# Editing a minibinder against a carboxymuconolactone decarboxylase-like protein

The target is a carboxymuconolactone decarboxylase-like domain-containing protein from Friedmanniomyces endolithicus, possibly represented here by a single domain. The binder is a helical minibinder of 66 residues.

Target sequence: MLVGLGEATQGVLPLDAREVVSLVCAAHFGSVYATQAHTEIAMKLKLLSHAQCQSITAGEKAEGMSEVGNLAYETAYFLLNVRGPLSQELWDQCLRAFGKEGTVGLVHYVALCTWTSIALNAAM

Starting design: SKKEIRRLKKEAKAIIREGMEHPENVSGDEGIGALMMLLILILLDPDDPDNKEDIELAKKAQPAFF

Folding the sequences together gives this model.
Amino acid sequence: MLVGLGEATQGVLPLDAREVVSLVCAAHFGSVYATQAHTEIAMKLKLLSHAQCQSITAGEKAEGMSEVGNLAYETAYFLLNVRGPLSQELWDQCLRAFGKEGTVGLVHYVALCTWTSIALNAAM
Amino acid sequence: SKKEIRRLKKEAKAIIREGMEHPENVSGDEGIGALMMLLILILLDPDDPDNKEDIELAKKAQPAFF
């Protein structure tokens, strides 16, 4: 099951949404290397500006992102910071924007980033 | 056992390095699975002197596979 989650997430999300989630998670767990790496990736691929990456790294929602980027931010932020179930409003917005497989992929991409970030923080 | 941990670390690191150097040769699931295995093995043997290098590899692998 865990092995299949990577393939389920990597092919179903827009690349900008993936980089937004990665940066939100890196900021949340204090993952300096992941922050630098994903900032470089996002800028090289022209998915996010430097200013947008810096906002997300500072724990803030960036301005000027796409609709899917904003939704990816809000959803990842909620999953990491708000106790309890994901809001129905965000779930419904994700279904409309990403479809069922994309929404499940987004949630599990956050979970995979979390798993590895916690393990790295424990190992360091 | 430490012998089995060392063998499994060697296998996981080989997959991770191949995936980082030649992404076309390693599926995303293989890379992520190898990374998770390496992190489990690091924590199972916290006194292994190789862990410093293994942690640095894992840090670099995370953004390479995600």

The site is mostly helical. It includes a largely hydrophobic stretch from target Tyr109 to Met124, interrupted by polar Thr116 and Ser117, along with target residues between Gly4 and Arg18 and a helix bearing Tyr33 and His38. The binder meets it with its second and third helices and its C-terminal residue.

All structures and binding outcomes here come from computational prediction, with nothing measured. Each trial edits the best design so far and is compared with it, and only predicted gains are carried forward.

## Trial 1: N51H

Binder Asn51, in helix 3, has no steady contact with the target. Replacing it with histidine leaves computed binding about the same, so the starting design stays. His51 only grazes target Ala123, probably too lightly to matter, while binder Asp29 stops packing against target Glu7.

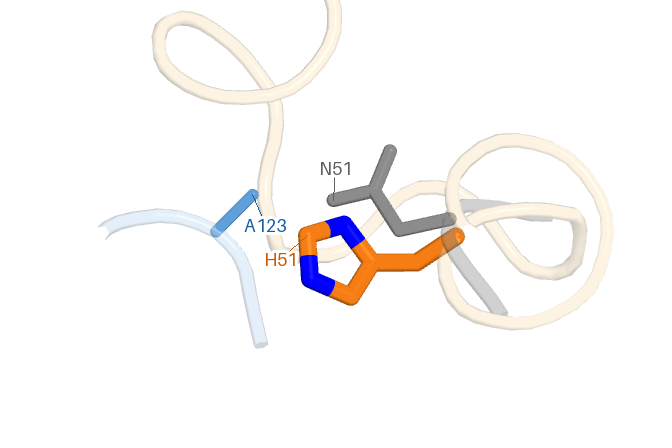
N51H beside target Ala123, with the old side chain in gray, the new one in orange and the target in blue. Only one of the repeated predictions is pictured each time, with dashes for its possible hydrogen bonds; only those that persist from model to model count as bonds in the text.

## Trial 2: Q62S

Binder Gln62, in helix 3, hydrogen-bonds to target Thr116 and Ser117 and rests against Thr116 and Leu120. With serine there, the design is expected to be a weaker binder. Its modelled placement is too uncertain for new contacts to be read. A plausible reason for the loss is that serine, though polar, is too short to reach the hydroxyl groups that glutamine pairs with.

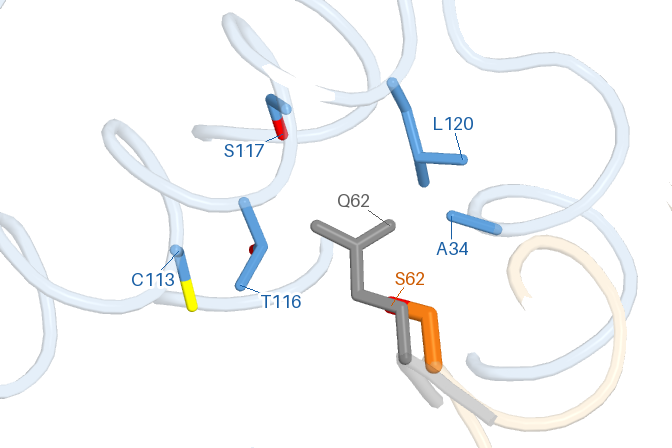
Q62S with target Ala34, Cys113, Thr116, Ser117 and Leu120.

## Trial 3: P63V

Valine replaces binder Pro63, which lies late in helix 3 against target Tyr33, Ala37 and His38. Computed binding goes up, and P63V is carried forward. Val63 keeps those partners and adds target Ala34, and binder Lys59 now reaches target Tyr33. The compact branched side chain probably fills this alanine-lined patch better, and removing proline may also let the helix settle more regularly.

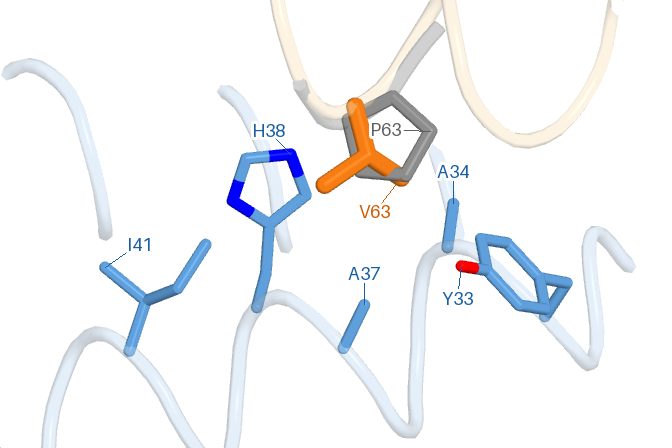
P63V with target Tyr33, Ala34, Ala37, His38 and Ile41.

## Trial 4: F66L

The binder's last residue, Phe66, becomes leucine. Its ring lies against target Tyr109, Leu112 and Cys113, and its backbone hydrogen-bonds to target Arg18 and Tyr109. The edit is a predicted gain and joins P63V in the best design so far.

Leu66 retains the backbone bonds and touches target Tyr109, Leu112 and Thr116. Elsewhere, packing is lost between binder Asp29 and target Gly6, and between binder Met36 and target Leu112. Leucine may fit this hydrophobic surface more easily than a broad, rigid ring does.

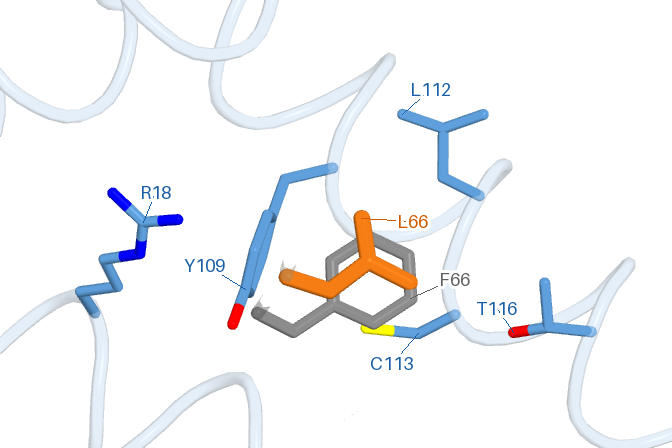
F66L among target Arg18, Tyr109, Leu112, Cys113 and Thr116.

## Trial 5: I55V

Binder Ile55, in helix 3, contacts target Ala123 and Met124. Trimming it to valine is computed to be roughly neutral, and isoleucine stays. Val55 holds on to Ala123 but lets go of Met124, which suggests that this particular contact contributes little.

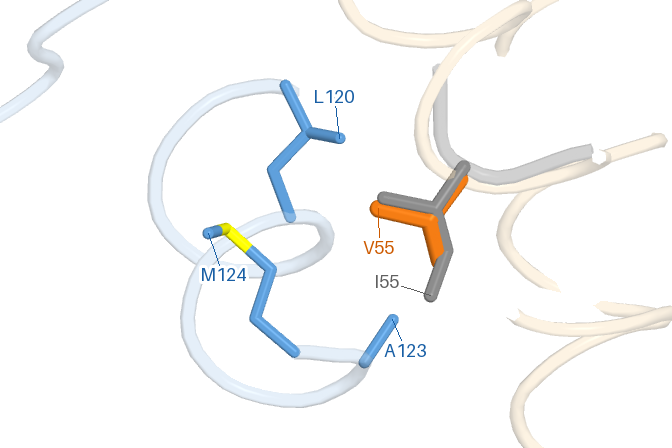
I55V near target Leu120, Ala123 and Met124.

## Trial 6: D29Y

Tyrosine replaces binder Asp29, which sits in helix 2 against target Val3 and Gly4. Computed binding goes down. Tyr29 touches only Gly4. This position faces the start of a target helix, where exposed backbone NH groups generally suit a small, negatively charged side chain, so a bulky neutral ring is probably a poorer partner.

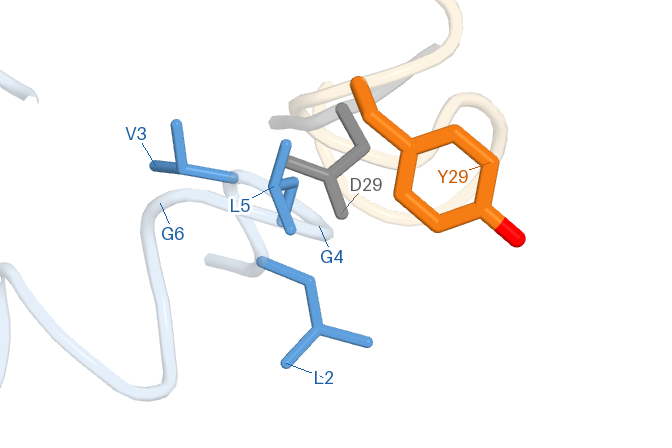
D29Y beside target Leu2, Val3, Gly4, Leu5 and Gly6.

## Trial 7: A58L

Binder Ala58, in helix 3, makes only glancing contact with target Leu120. Enlarging it to leucine brings a large predicted loss. Leu58 still just brushes Leu120, and binder Met36 picks up target Leu2. These contacts do not explain the result, though there may be too little room for the added bulk.

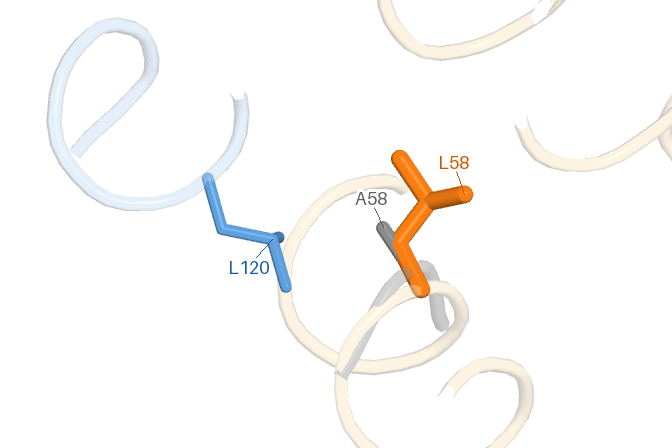
A58L next to target Leu120.

## Trial 8: K59Q

Binder Lys59, in helix 3, lies along target Tyr33, Leu120 and Met124. Glutamine in its place makes no real difference to computed binding and is not kept. Gln59 touches Tyr33 and Leu120 but misses Met124. The positive charge seems dispensable when a flexible side chain covers much the same surface.

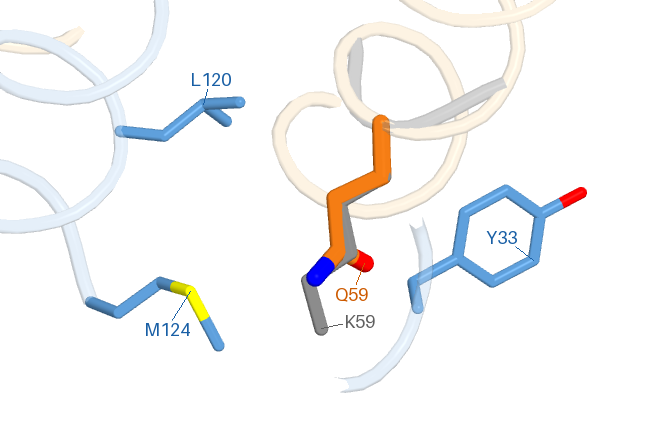
K59Q with target Tyr33, Leu120 and Met124.

## Trial 9: K60W

The next residue in helix 3, binder Lys60, leans on target Tyr33. Changing it to tryptophan is computed to be unfavorable. Trp60 finds no steady partner on the target, and binder Val63 loses target Ala34 and His38. The large ring may disturb how the end of the helix sits.

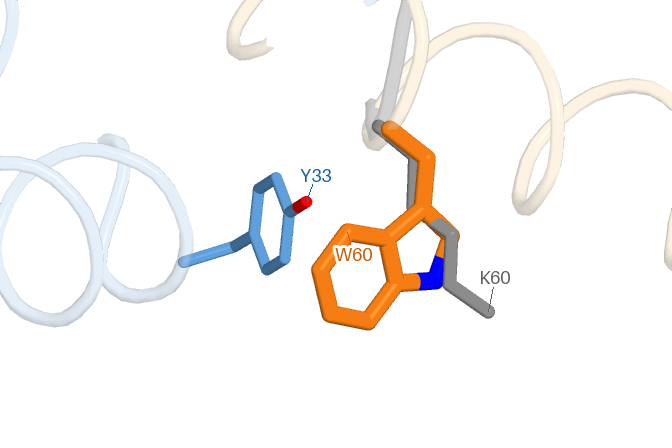
K60W beside target Tyr33.

## Trial 10: L66T

Threonine replaces the binder's terminal Leu66, which contacts target Tyr109, Leu112 and Thr116 and bonds through its backbone to Arg18 and Tyr109. The result is expected to be a much weaker binder.

The backbone bonds survive, but Thr66 packs only against Leu112. In helix 2, binder Leu39 loses target Trp115 and Thr116, and binder Ile40 loses Trp115, although binder Met36 gains target Thr116 and Ala119. A short, partly polar side chain probably anchors the terminus poorly, with effects that spread across the interface.

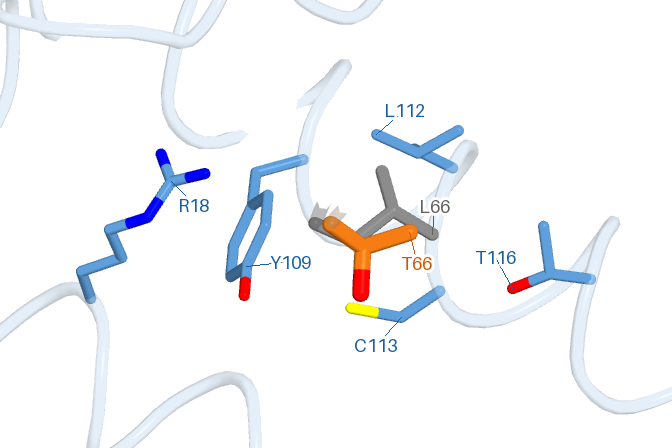
L66T among target Arg18, Tyr109, Leu112, Cys113 and Thr116.

## Trial 11: V63M

Binder Val63, nestled against target Tyr33, Ala34, Ala37 and His38, becomes methionine. Computed binding goes down sharply. Met63 extends to target Ile41 but gives up Ala34, and binder Lys60 parts from target Tyr33. Taken with the proline comparison, this suggests that a close fit near Ala34 matters more than a longer reach.

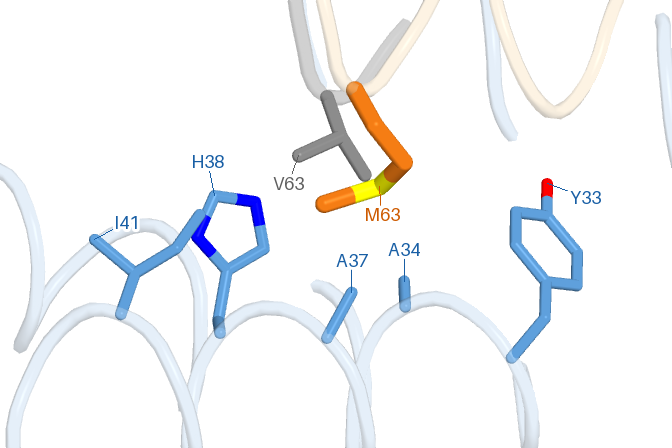
V63M with target Tyr33, Ala34, Ala37, His38 and Ile41.

## Trial 12: L39R/L43V/I55Q

This trial puts arginine at binder Leu39, valine at Leu43 and glutamine at Ile55. From helix 2, Leu39 contacts target Trp115, Thr116, Ala119 and Leu120, and Leu43 contacts target Ala122 and Ala123. From helix 3, Ile55 meets target Ala123 and Met124.

Together the edits are computed to be strongly unfavorable. The model gives no reliable arrangement of the complex, so the new contacts are unknown. Placing a charge against a largely nonpolar surface is a plausible cause, but the other edits also remove hydrophobic packing surface, and their shares cannot be separated.

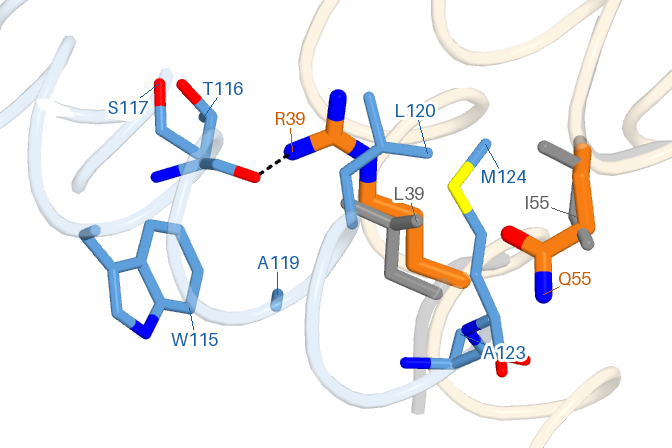
L39R and I55Q with target residues including Trp115, Thr116, Leu120, Ala123 and Met124.

## Trial 13: K60V

Valine replaces binder Lys60, whose partner is target Tyr33. Predicted binding holds level, and lysine stays. Val60 also touches Tyr33, so this contact apparently needs neither a long side chain nor a charge.

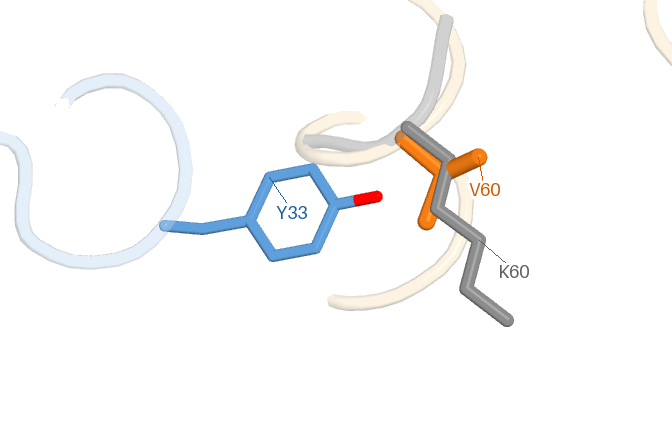
K60V beside target Tyr33.

## Trial 14: K59R

Binder Lys59, lying across target Tyr33, Leu120 and Met124, becomes arginine. This is a predicted loss. Arg59 has the same partners, so the contacts offer no explanation. Since lysine and glutamine fare alike, the larger guanidinium group may be harder to accommodate.

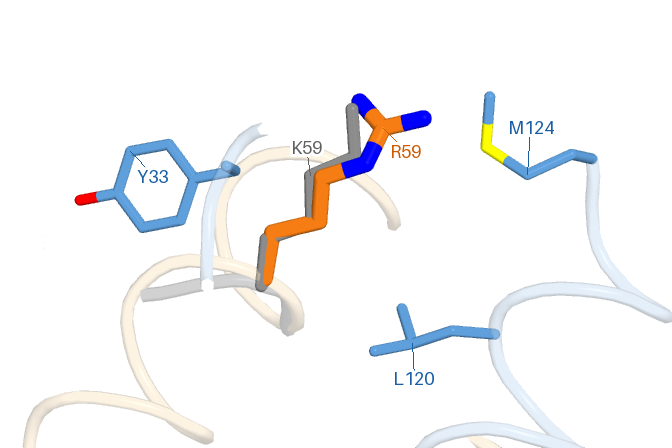
K59R with target Tyr33, Leu120 and Met124.

## Trial 15: K60Q

Glutamine takes the place of binder Lys60 against target Tyr33. Computed binding is essentially unchanged, and the edit is not kept. Gln60 preserves the contact, as valine does. The position seems to accept varied chemistry, with bulky tryptophan the exception among the residues tried.

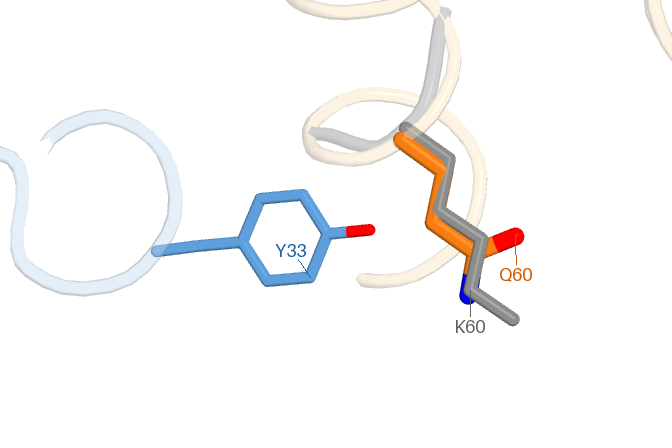
K60Q beside target Tyr33.

## Trial 16: N51H/I55V/F65I

In binder helix 3, Asn51 becomes histidine, Ile55 valine and Phe65 isoleucine. Beforehand, Asn51 has no steady target partner, Ile55 contacts target Ala123 and Met124, and Phe65 skims target Arg18. The combination is expected to be a stronger binder, and all three edits are carried forward.

His51 hydrogen-bonds to the backbone of target Ala123, while Val55 only lightly touches target Leu120, Ala123 and Met124. The backbone of Ile65 bonds to target Gln10, as that of Phe65 does in the starting design. Binder Leu66 loses both its bond and its packing with target Tyr109.

N51H and I55V are each about neutral alone, the former in the starting design, and F65I has no trial of its own. The predicted gain could therefore come from F65I or from cooperation, for example if the smaller Val55 lets His51 approach the target backbone.

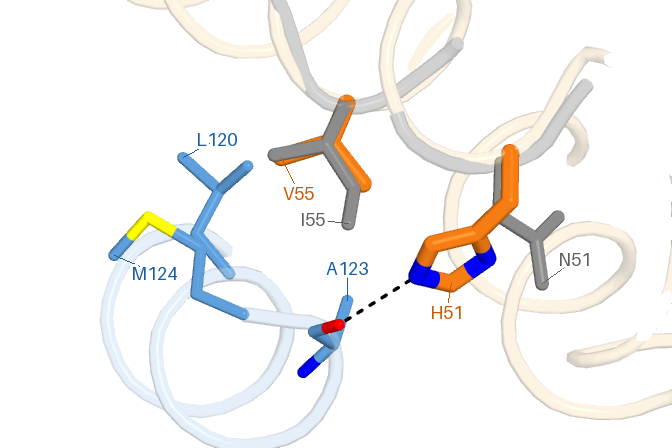
I55V and N51H near target Leu120, Ala123 and Met124.

## Trial 17: G28Y

Binder Gly28, in helix 2, is in faint contact with target Gly6 and Gln10. With tyrosine there, computed binding goes down. Tyr28 reaches target Thr9, and the binder shifts on the target. Binder Leu66 regains packing with target Tyr109, but binder Asp29 loses its contact with target Gly4 and its hydrogen bonds to the backbone of Leu5 and Gly6. The ring probably pushes Asp29 away from the start of that target helix.

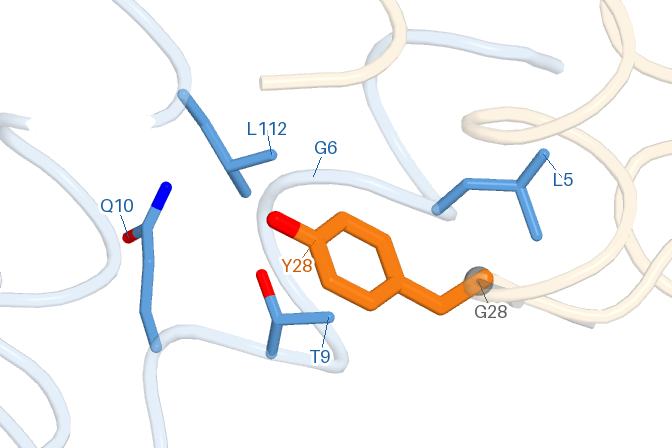
G28Y with target Leu5, Gly6, Thr9, Gln10 and Leu112.

## The final design

The overall best design carries N51H/I55V/P63V/F65I/F66L. It is expected to be a much stronger binder than the starting design, and its interface is predicted with confidence.

Final sequence: SKKEIRRLKKEAKAIIREGMEHPENVSGDEGIGALMMLLILILLDPDDPDHKEDVELAKKAQVAIL

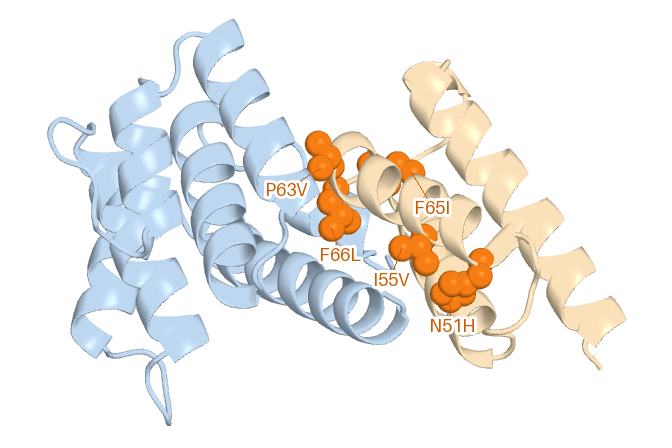
The whole final complex, with the target in pale blue, the binder in pale orange and side chains that differ from the start as orange spheres.

## What this target wants from a binder

The predictions favor a hydrophobic face on binder helix 2, where Ile32, Leu35, Met36, Leu39, Ile40 and Leu43 cover the target from Leu112 to Ala123. That view rests mostly on modelled contacts, since the only trial editing this face changes several residues together. Single edits give clearer preferences: compact valine at binder position 63, against target Ala34 and Ala37, and leucine at binder position 66, against target Leu112.

Around this packing, the predictions favor well-placed polar groups. Binder Gln62 has the length to reach target Thr116 and Ser117, and binder Asp29 caps the target helix beginning at Leu5. Binder His51 bonds to the backbone of target Ala123, but is favored only as part of the set with Val55 and Ile65. Binder position 59 accepts lysine or glutamine, and position 60 accepts lysine, glutamine or valine.

On the binder, the predictions favor keeping Gly28 and Ala58 small and avoiding tyrosine at 29, arginine at 59, tryptophan at 60 and methionine at 63. They also argue against short polar residues at 62 and 66, and against trading the nonpolar group at 39, 43 and 55 for a mix of charged, smaller and polar side chains.